# Fitting a helical minibinder to an iridovirus deoxynucleoside kinase

A protein surface that mixes oily and charged side chains asks two things of a partner: cover the hydrocarbon closely, and avoid stranding charges away from water. This largely helical site on a deoxynucleoside kinase from Iridoviridae is such a surface. Every structure and effect described here is a computational prediction, not a measurement.

Target sequence: MPQIYSVDGNIGAGKSTILSELKKRGYFVFEEDLICWGNLLDAFYENPSRWMFTFQVKILYSMVKQFEKVKNSKHDIVFIERSPKASCVFINVGKLNGFLNEDEMSTLKEIFSCLEWNQDFTYFVDTDTNLCVERIAKRKRECEKDISIEYLNQLDSEYKNIYNSENSLNIDGKLTPSEIVDEIVKDISNKKMIEKNLSI

Starting binder, 74 residues: MITDDMTDKEKYEALKEEAAELLEKFGDSRKKAVRYLLNRLEKEIDDTEDIEIVREIVGFRAEVLIKMIEKKRS

Co-folded model of the target and the binder:
Amino acid sequence: MPQIYSVDGNIGAGKSTILSELKKRGYFVFEEDLICWGNLLDAFYENPSRWMFTFQVKILYSMVKQFEKVKNSKHDIVFIERSPKASCVFINVGKLNGFLNEDEMSTLKEIFSCLEWNQDFTYFVDTDTNLCVERIAKRKRECEKDISIEYLNQLDSEYKNIYNSENSLNIDGKLTPSEIVDEIVKDISNKKMIEKNLSI
Amino acid sequence: MITDDMTDKEKYEALKEEAAELLEKFGDSRKKAVRYLLNRLEKEIDDTEDIEIVREIVGFRAEVLIKMIEKKRS
Repeated sequence: MPQIYSVDGNIGAGKSTILSELKKRGYFVFEEDLICWGNLLDAFYENPSRWMFTFQVKILYSMVKQFEKVKNSKHDIVFIERSPKASCVFINVGKLNGFLNEDEMSTLKEIFSCLEWNQDFTYFVDTDTNLCVERIAKRKRECEKDISIEYLNQLDSEYKNIYNSENSLNIDGKLTPSEIVDEIVKDISNKKMIEKNLSI
Repeated sequence: MITDDMTDKEKYEALKEEAAELLEKFGDSRKKAVRYLLNRLEKEIDDTEDIEIVREIVGFRAEVLIKMIEKKRS
């Protein structure tokens, strides 16, 4: 089973360009497009209060599909977009905004507990939410056109709640993709040295 | 048994039967969650006009329920 590293960050943080740079350097990367992108997404944007719970179940389902694809990889290292625990960020913000009731929350928590799995480490791309707004506007995705700074701030707060342990490293999202990947590769090299008990 | 050639209603009925047989083996929180998912899916099938959305929902909901049913009590 490979070592699994996640690259995570807020909407608009720059994850896609960093994952692309990792690919250019020869790493195996599993990018998550599994959520988008059927008719349920369109329904969700038209009526979030009706579809929030069902959409969150689909996000949790995508977590299972992600594991099924990476667990059998023959690569020593696999990078994934978004950790399983990041699913909780969207659920918690949905609750904060009144789109999820207590029965829905308790059900989603039980689904998560049944389906969860853990990556070995997370690199969190810490991008200021004002910069996230600028990057979202620049890429002009239709589904993102109405994302508010308030929503991005709520997500940022929840991401920082879950990525505050020794199993994650914050990386400055203002750095270029090449600089960010340099830091990731350097950190992985340091972990390998520690694992071998080398005196440096 | 849920198969790809079943209608969405047939898939739902098969899920409901399998879950009912296994619910007595679950702890309280998992029983509640499985019942909620099944009741919610029934409403979504009945209330949603777009058959492609219903197919999508039934598909991933069935896999989620199967995973929850297969998870052993610790």

The binder meets the site mainly through its second and third helices. Each variant is built on, and compared with, the best design so far, called the parent. All replacements are in the binder, and target residues are always identified as such.

## The aromatic middle and its charged rim

R30Q+R61Y is predicted to enhance affinity relative to the starting design. In helix 3, R61 only grazes the target's T54 and V57, whereas tyrosine lies against both, reaches the target's F53 and hydrogen-bonds to T54. In helix 2, Q30 still touches the target's E110 but forfeits the salt bridge. Better coverage of nonpolar surface may contribute, though neither replacement is tested alone. This variant becomes the parent.

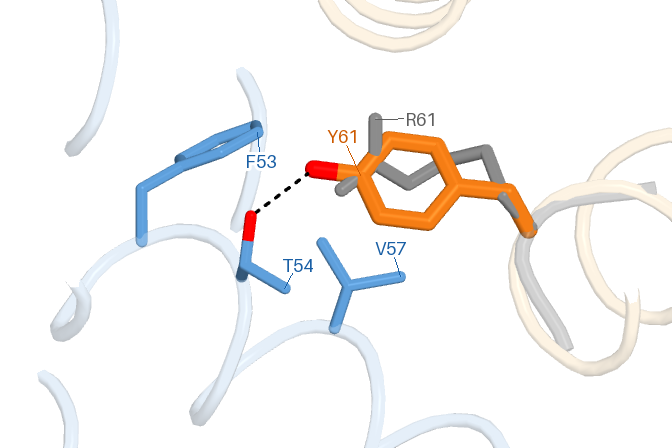
R61Y beside the target's F53, T54 and V57, with the old side chain gray, the new one orange and target residues blue. Dashes in these pictures mark polar contacts in a single prediction; only those that persist from model to model count as bonds in the text.

Modelled binding after K32L+E44D is far worse than the parent's. Helix 2 loses its salt bridges from K32 to the target's D103 and from E44 to the target's R50, and the binder sits differently. Leucine has no charge, and aspartate may be too short to reach. The parent stands.

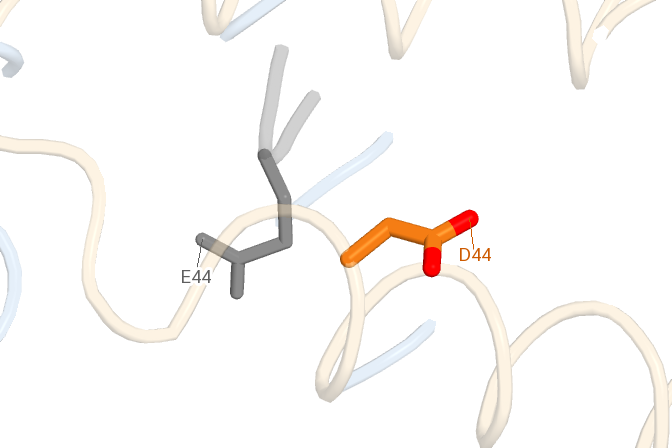
E44D, with the old binder superimposed on the new pose and no target residue near enough to draw.

Predicted affinity for R40K+K67Q stays about the same. K40 still touches the target's F53, losing both a salt bridge to the target's E104 and an unfavorable approach to its R50. Q67 trades a salt bridge with the target's E68 for a hydrogen bond. Neither ion pair seems essential, but the variant is not adopted.

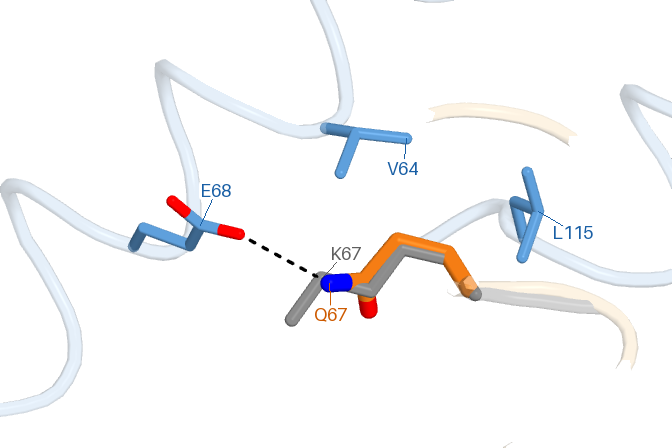
K67Q with the target's V64, E68 and L115.

With K9E+E24S+E44R+F60Y, the binder is expected to hold the target far less firmly. The helix 1 replacements lie outside the interface. R44 finds new hydrogen bonds but puts a positive charge beside the target's R50, a plausible cost. Y60 keeps the target's K58 and Y61 while losing its L40, T54 and V57. All are discarded.

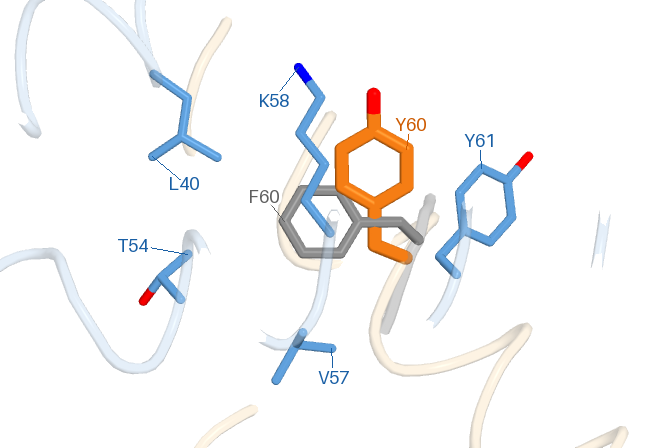
F60Y with the target's L40, T54, V57, K58 and Y61.

Y36F+L37K+E56Q+F60Y appears, in the model, to impair binding severely and is dropped. No reliable pose emerges, so the new contacts are unknown. The parent's L37 nestles among the target's F53, V57 and I111, where a charged lysine would be costly to bury, but the blame cannot be assigned.

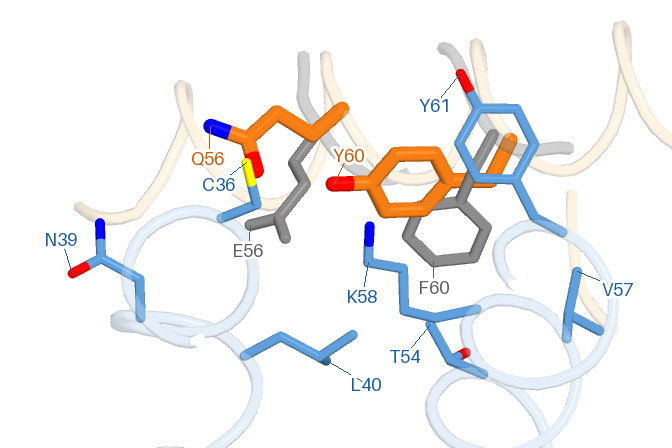
F60Y and E56Q with the target's C36, N39, L40, T54, V57, K58 and Y61.

## The faces of helices 2 and 3

V64Y+K71D, compared with the parent, is predicted to reduce affinity sharply. The binder's Y64 reaches the target's I111, but its M68 loses the target's I111 and C114, suggesting crowding. D71 gives up the backbone hydrogen bond to the target's C114 and approaches the like-charged E116. Neither is kept.

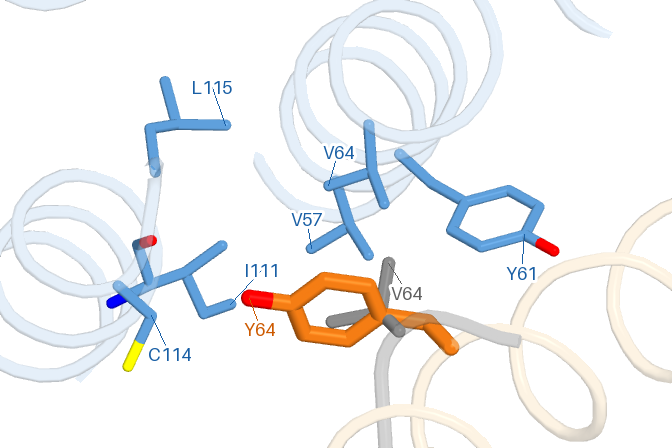
V64Y with the target's V57, Y61, V64, I111, C114 and L115.

Computed binding after A33H+F60L+Y61H+K67E is on par with the parent's. H33 adds a hydrogen bond to the target's S106. However, L60 covers less than phenylalanine, H61 has no stable partner, and E67 loses the salt bridge to the target's E68. The contacts do not readily explain the tie, which shows that the binder's Y61 is not indispensable. The parent remains.

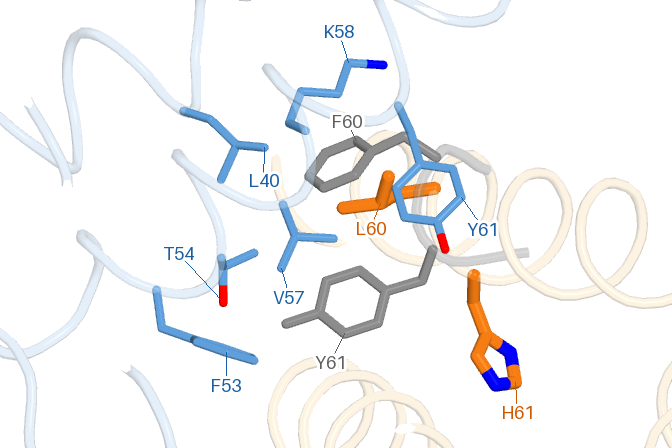
F60L and Y61H with the target's L40, F53, T54, V57, K58 and Y61.

Predicted affinity for K32R+L37F is essentially unchanged, and the variant is set aside. F37 keeps the target's V57 and I111, though not its F53, so a larger hydrophobe seems tolerated. R32 loses the salt bridge to the target's D103, which makes position 44 the likelier source of the K32L+E44D loss.

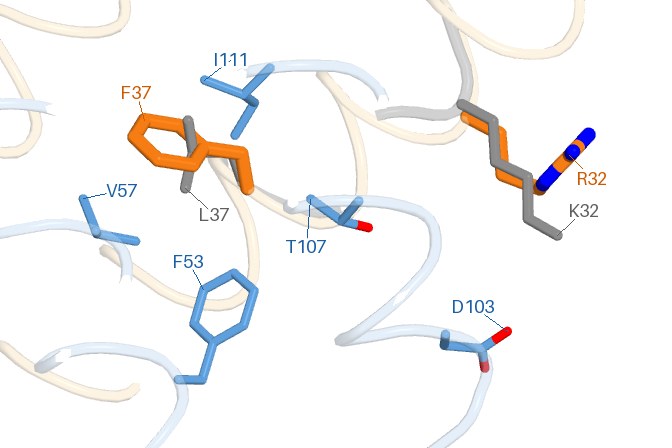
L37F and K32R with the target's F53, V57, D103, T107 and I111.

With Y36F+R40N+F60Y+E63V, the binder is expected to hold the target more firmly. F36 keeps the tyrosine's contacts. N40 loses the salt bridge to the target's E104 but removes a positive charge near its R50. V63 removes a negative charge near the target's E68 and rests against its Y61 and V64. Y60 touches the target's L40, K58 and Y61, so F60Y is not invariably harmful. Relief of repulsion may explain the gain, though the credit is shared. This variant becomes the parent.

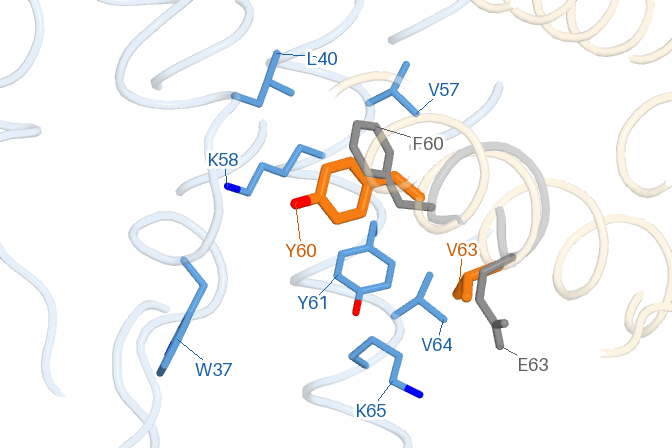
F60Y and E63V with the target's W37, L40, V57, K58, Y61, V64 and K65.

## The two ends of the site

N40Q+M68R appears to impair modelled binding greatly and is rejected. Q40 touches the target's F53 as before. R68 leaves the target's I111 and C114 to pair with its E68, and the binder shifts. The new salt bridge probably cannot repay the loss of methionine's nonpolar fit.

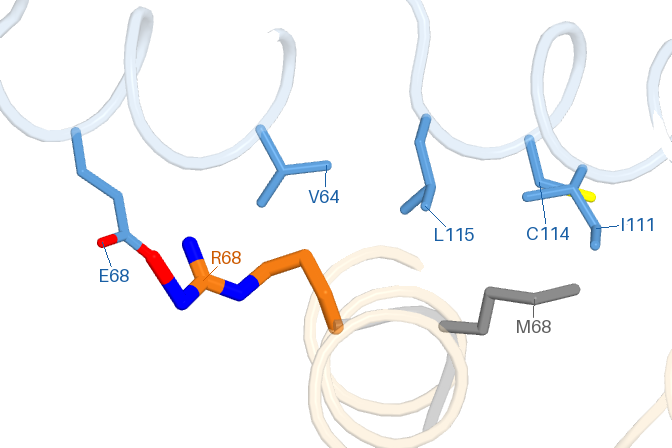
M68R with the target's V64, E68, I111, C114 and L115.

E44R+E56F is predicted to reduce affinity relative to the parent. R44 again replaces attraction to the target's R50 with repulsion. F56 cannot make the glutamate's hydrogen bonds to the backbone of the target's N39 and L40, and merely brushes its W37. Either change could be responsible, and neither is retained.

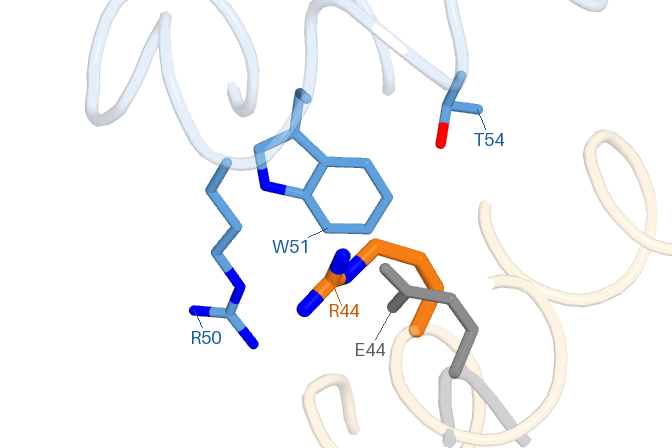
E44R with the target's R50, W51 and T54.

Expected binding after L37F+K71L matches the parent's. F37 touches the target's V57 and I111 where leucine touches F53 and I111. L71 stays against the target's L115 without the backbone hydrogen bond to its C114, which therefore seems dispensable. The parent is unchanged.

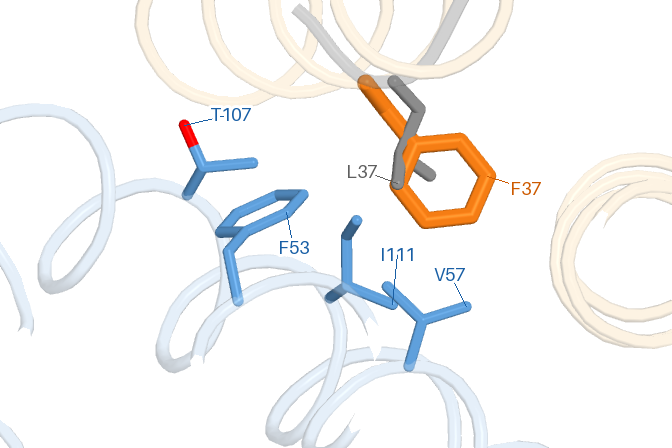
L37F with the target's F53, V57, T107 and I111.

Predicted affinity for A33P+Y60E+V64F+M68Y falls steeply, and the variant is abandoned. P33 loses the target's T107 and may distort helix 2, while E60 makes no lasting contact. F64 and Y68 both leave the target's I111, suggesting that these rings fit poorly where valine and methionine sit.

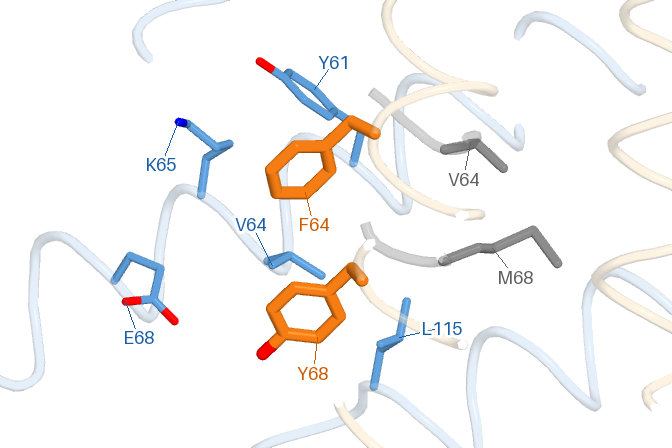
V64F and M68Y with the target's Y61, V64, K65, E68 and L115, the old binder superimposed on the new pose.

With S29A+I57P, the modelled binder holds the target far less firmly. A29 cannot hydrogen-bond to the target's E110. P57 loses the target's W51 and T54, and the neighboring binder residue E56 releases the target's G38 and N39. Proline, lacking an amide hydrogen, probably disturbs helix 3. Both replacements are dropped.

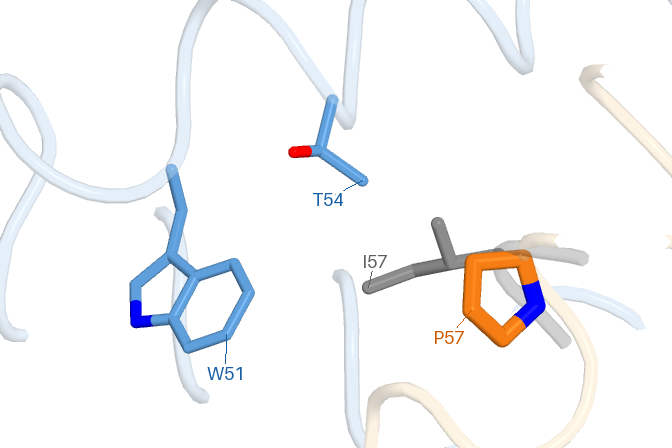
I57P with the target's W51 and T54.

N40F+I57V+M68W+K71W appears to impair predicted binding and is not carried forward. F40 gains no partner beyond the target's F53. The shorter V57 loses the target's W51, and W68 loses its L115, although W71 touches both C114 and L115 there. The added bulk seems not to compensate.

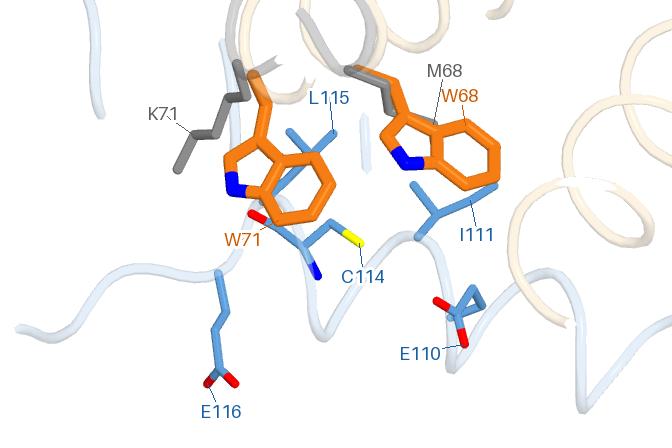
M68W and K71W with the target's E110, I111, C114, L115 and E116.

## What the site asks of a binder

The best design carries R30Q+Y36F+R40N+F60Y+R61Y+E63V. Its interface is confidently modelled, and its predicted binding is far better than that of the starting design.

Final sequence: MITDDMTDKEKYEALKEEAAELLEKFGDSQKKAVRFLLNNLEKEIDDTEDIEIVREIVGYYAVVLIKMIEKKRS

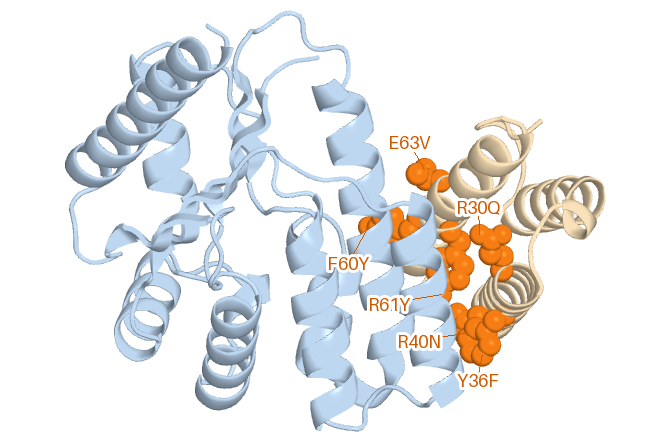
The final complex, with the target pale blue, the binder pale orange and side chains that differ from the start as orange spheres.

Because replacements come in groups, preferences at single positions are inferences. The predictions favor a well-fitted nonpolar center. On the binder, this means an aromatic ring at 36 and leucine or phenylalanine at 37 over the target's F53 and I111, isoleucine at 57 against its W51, and compact V64 and flexible M68 around its I111. Tyrosines at binder positions 60 and 61 belong to the best design, although smaller residues can be tolerated.

At the rim, the predictions favor glutamate at binder position 44 facing the target's R50, and at 56 facing the backbone of its N39 and L40. Neutral residues at binder positions 40 and 63 avoid nearby like charges, while the salt bridges from 32 and 67 seem optional. The changes to avoid are proline in the contacting helices, rings at 64 or 68, positive charge at 37 or 68, and like charges facing the target's R50 or E116.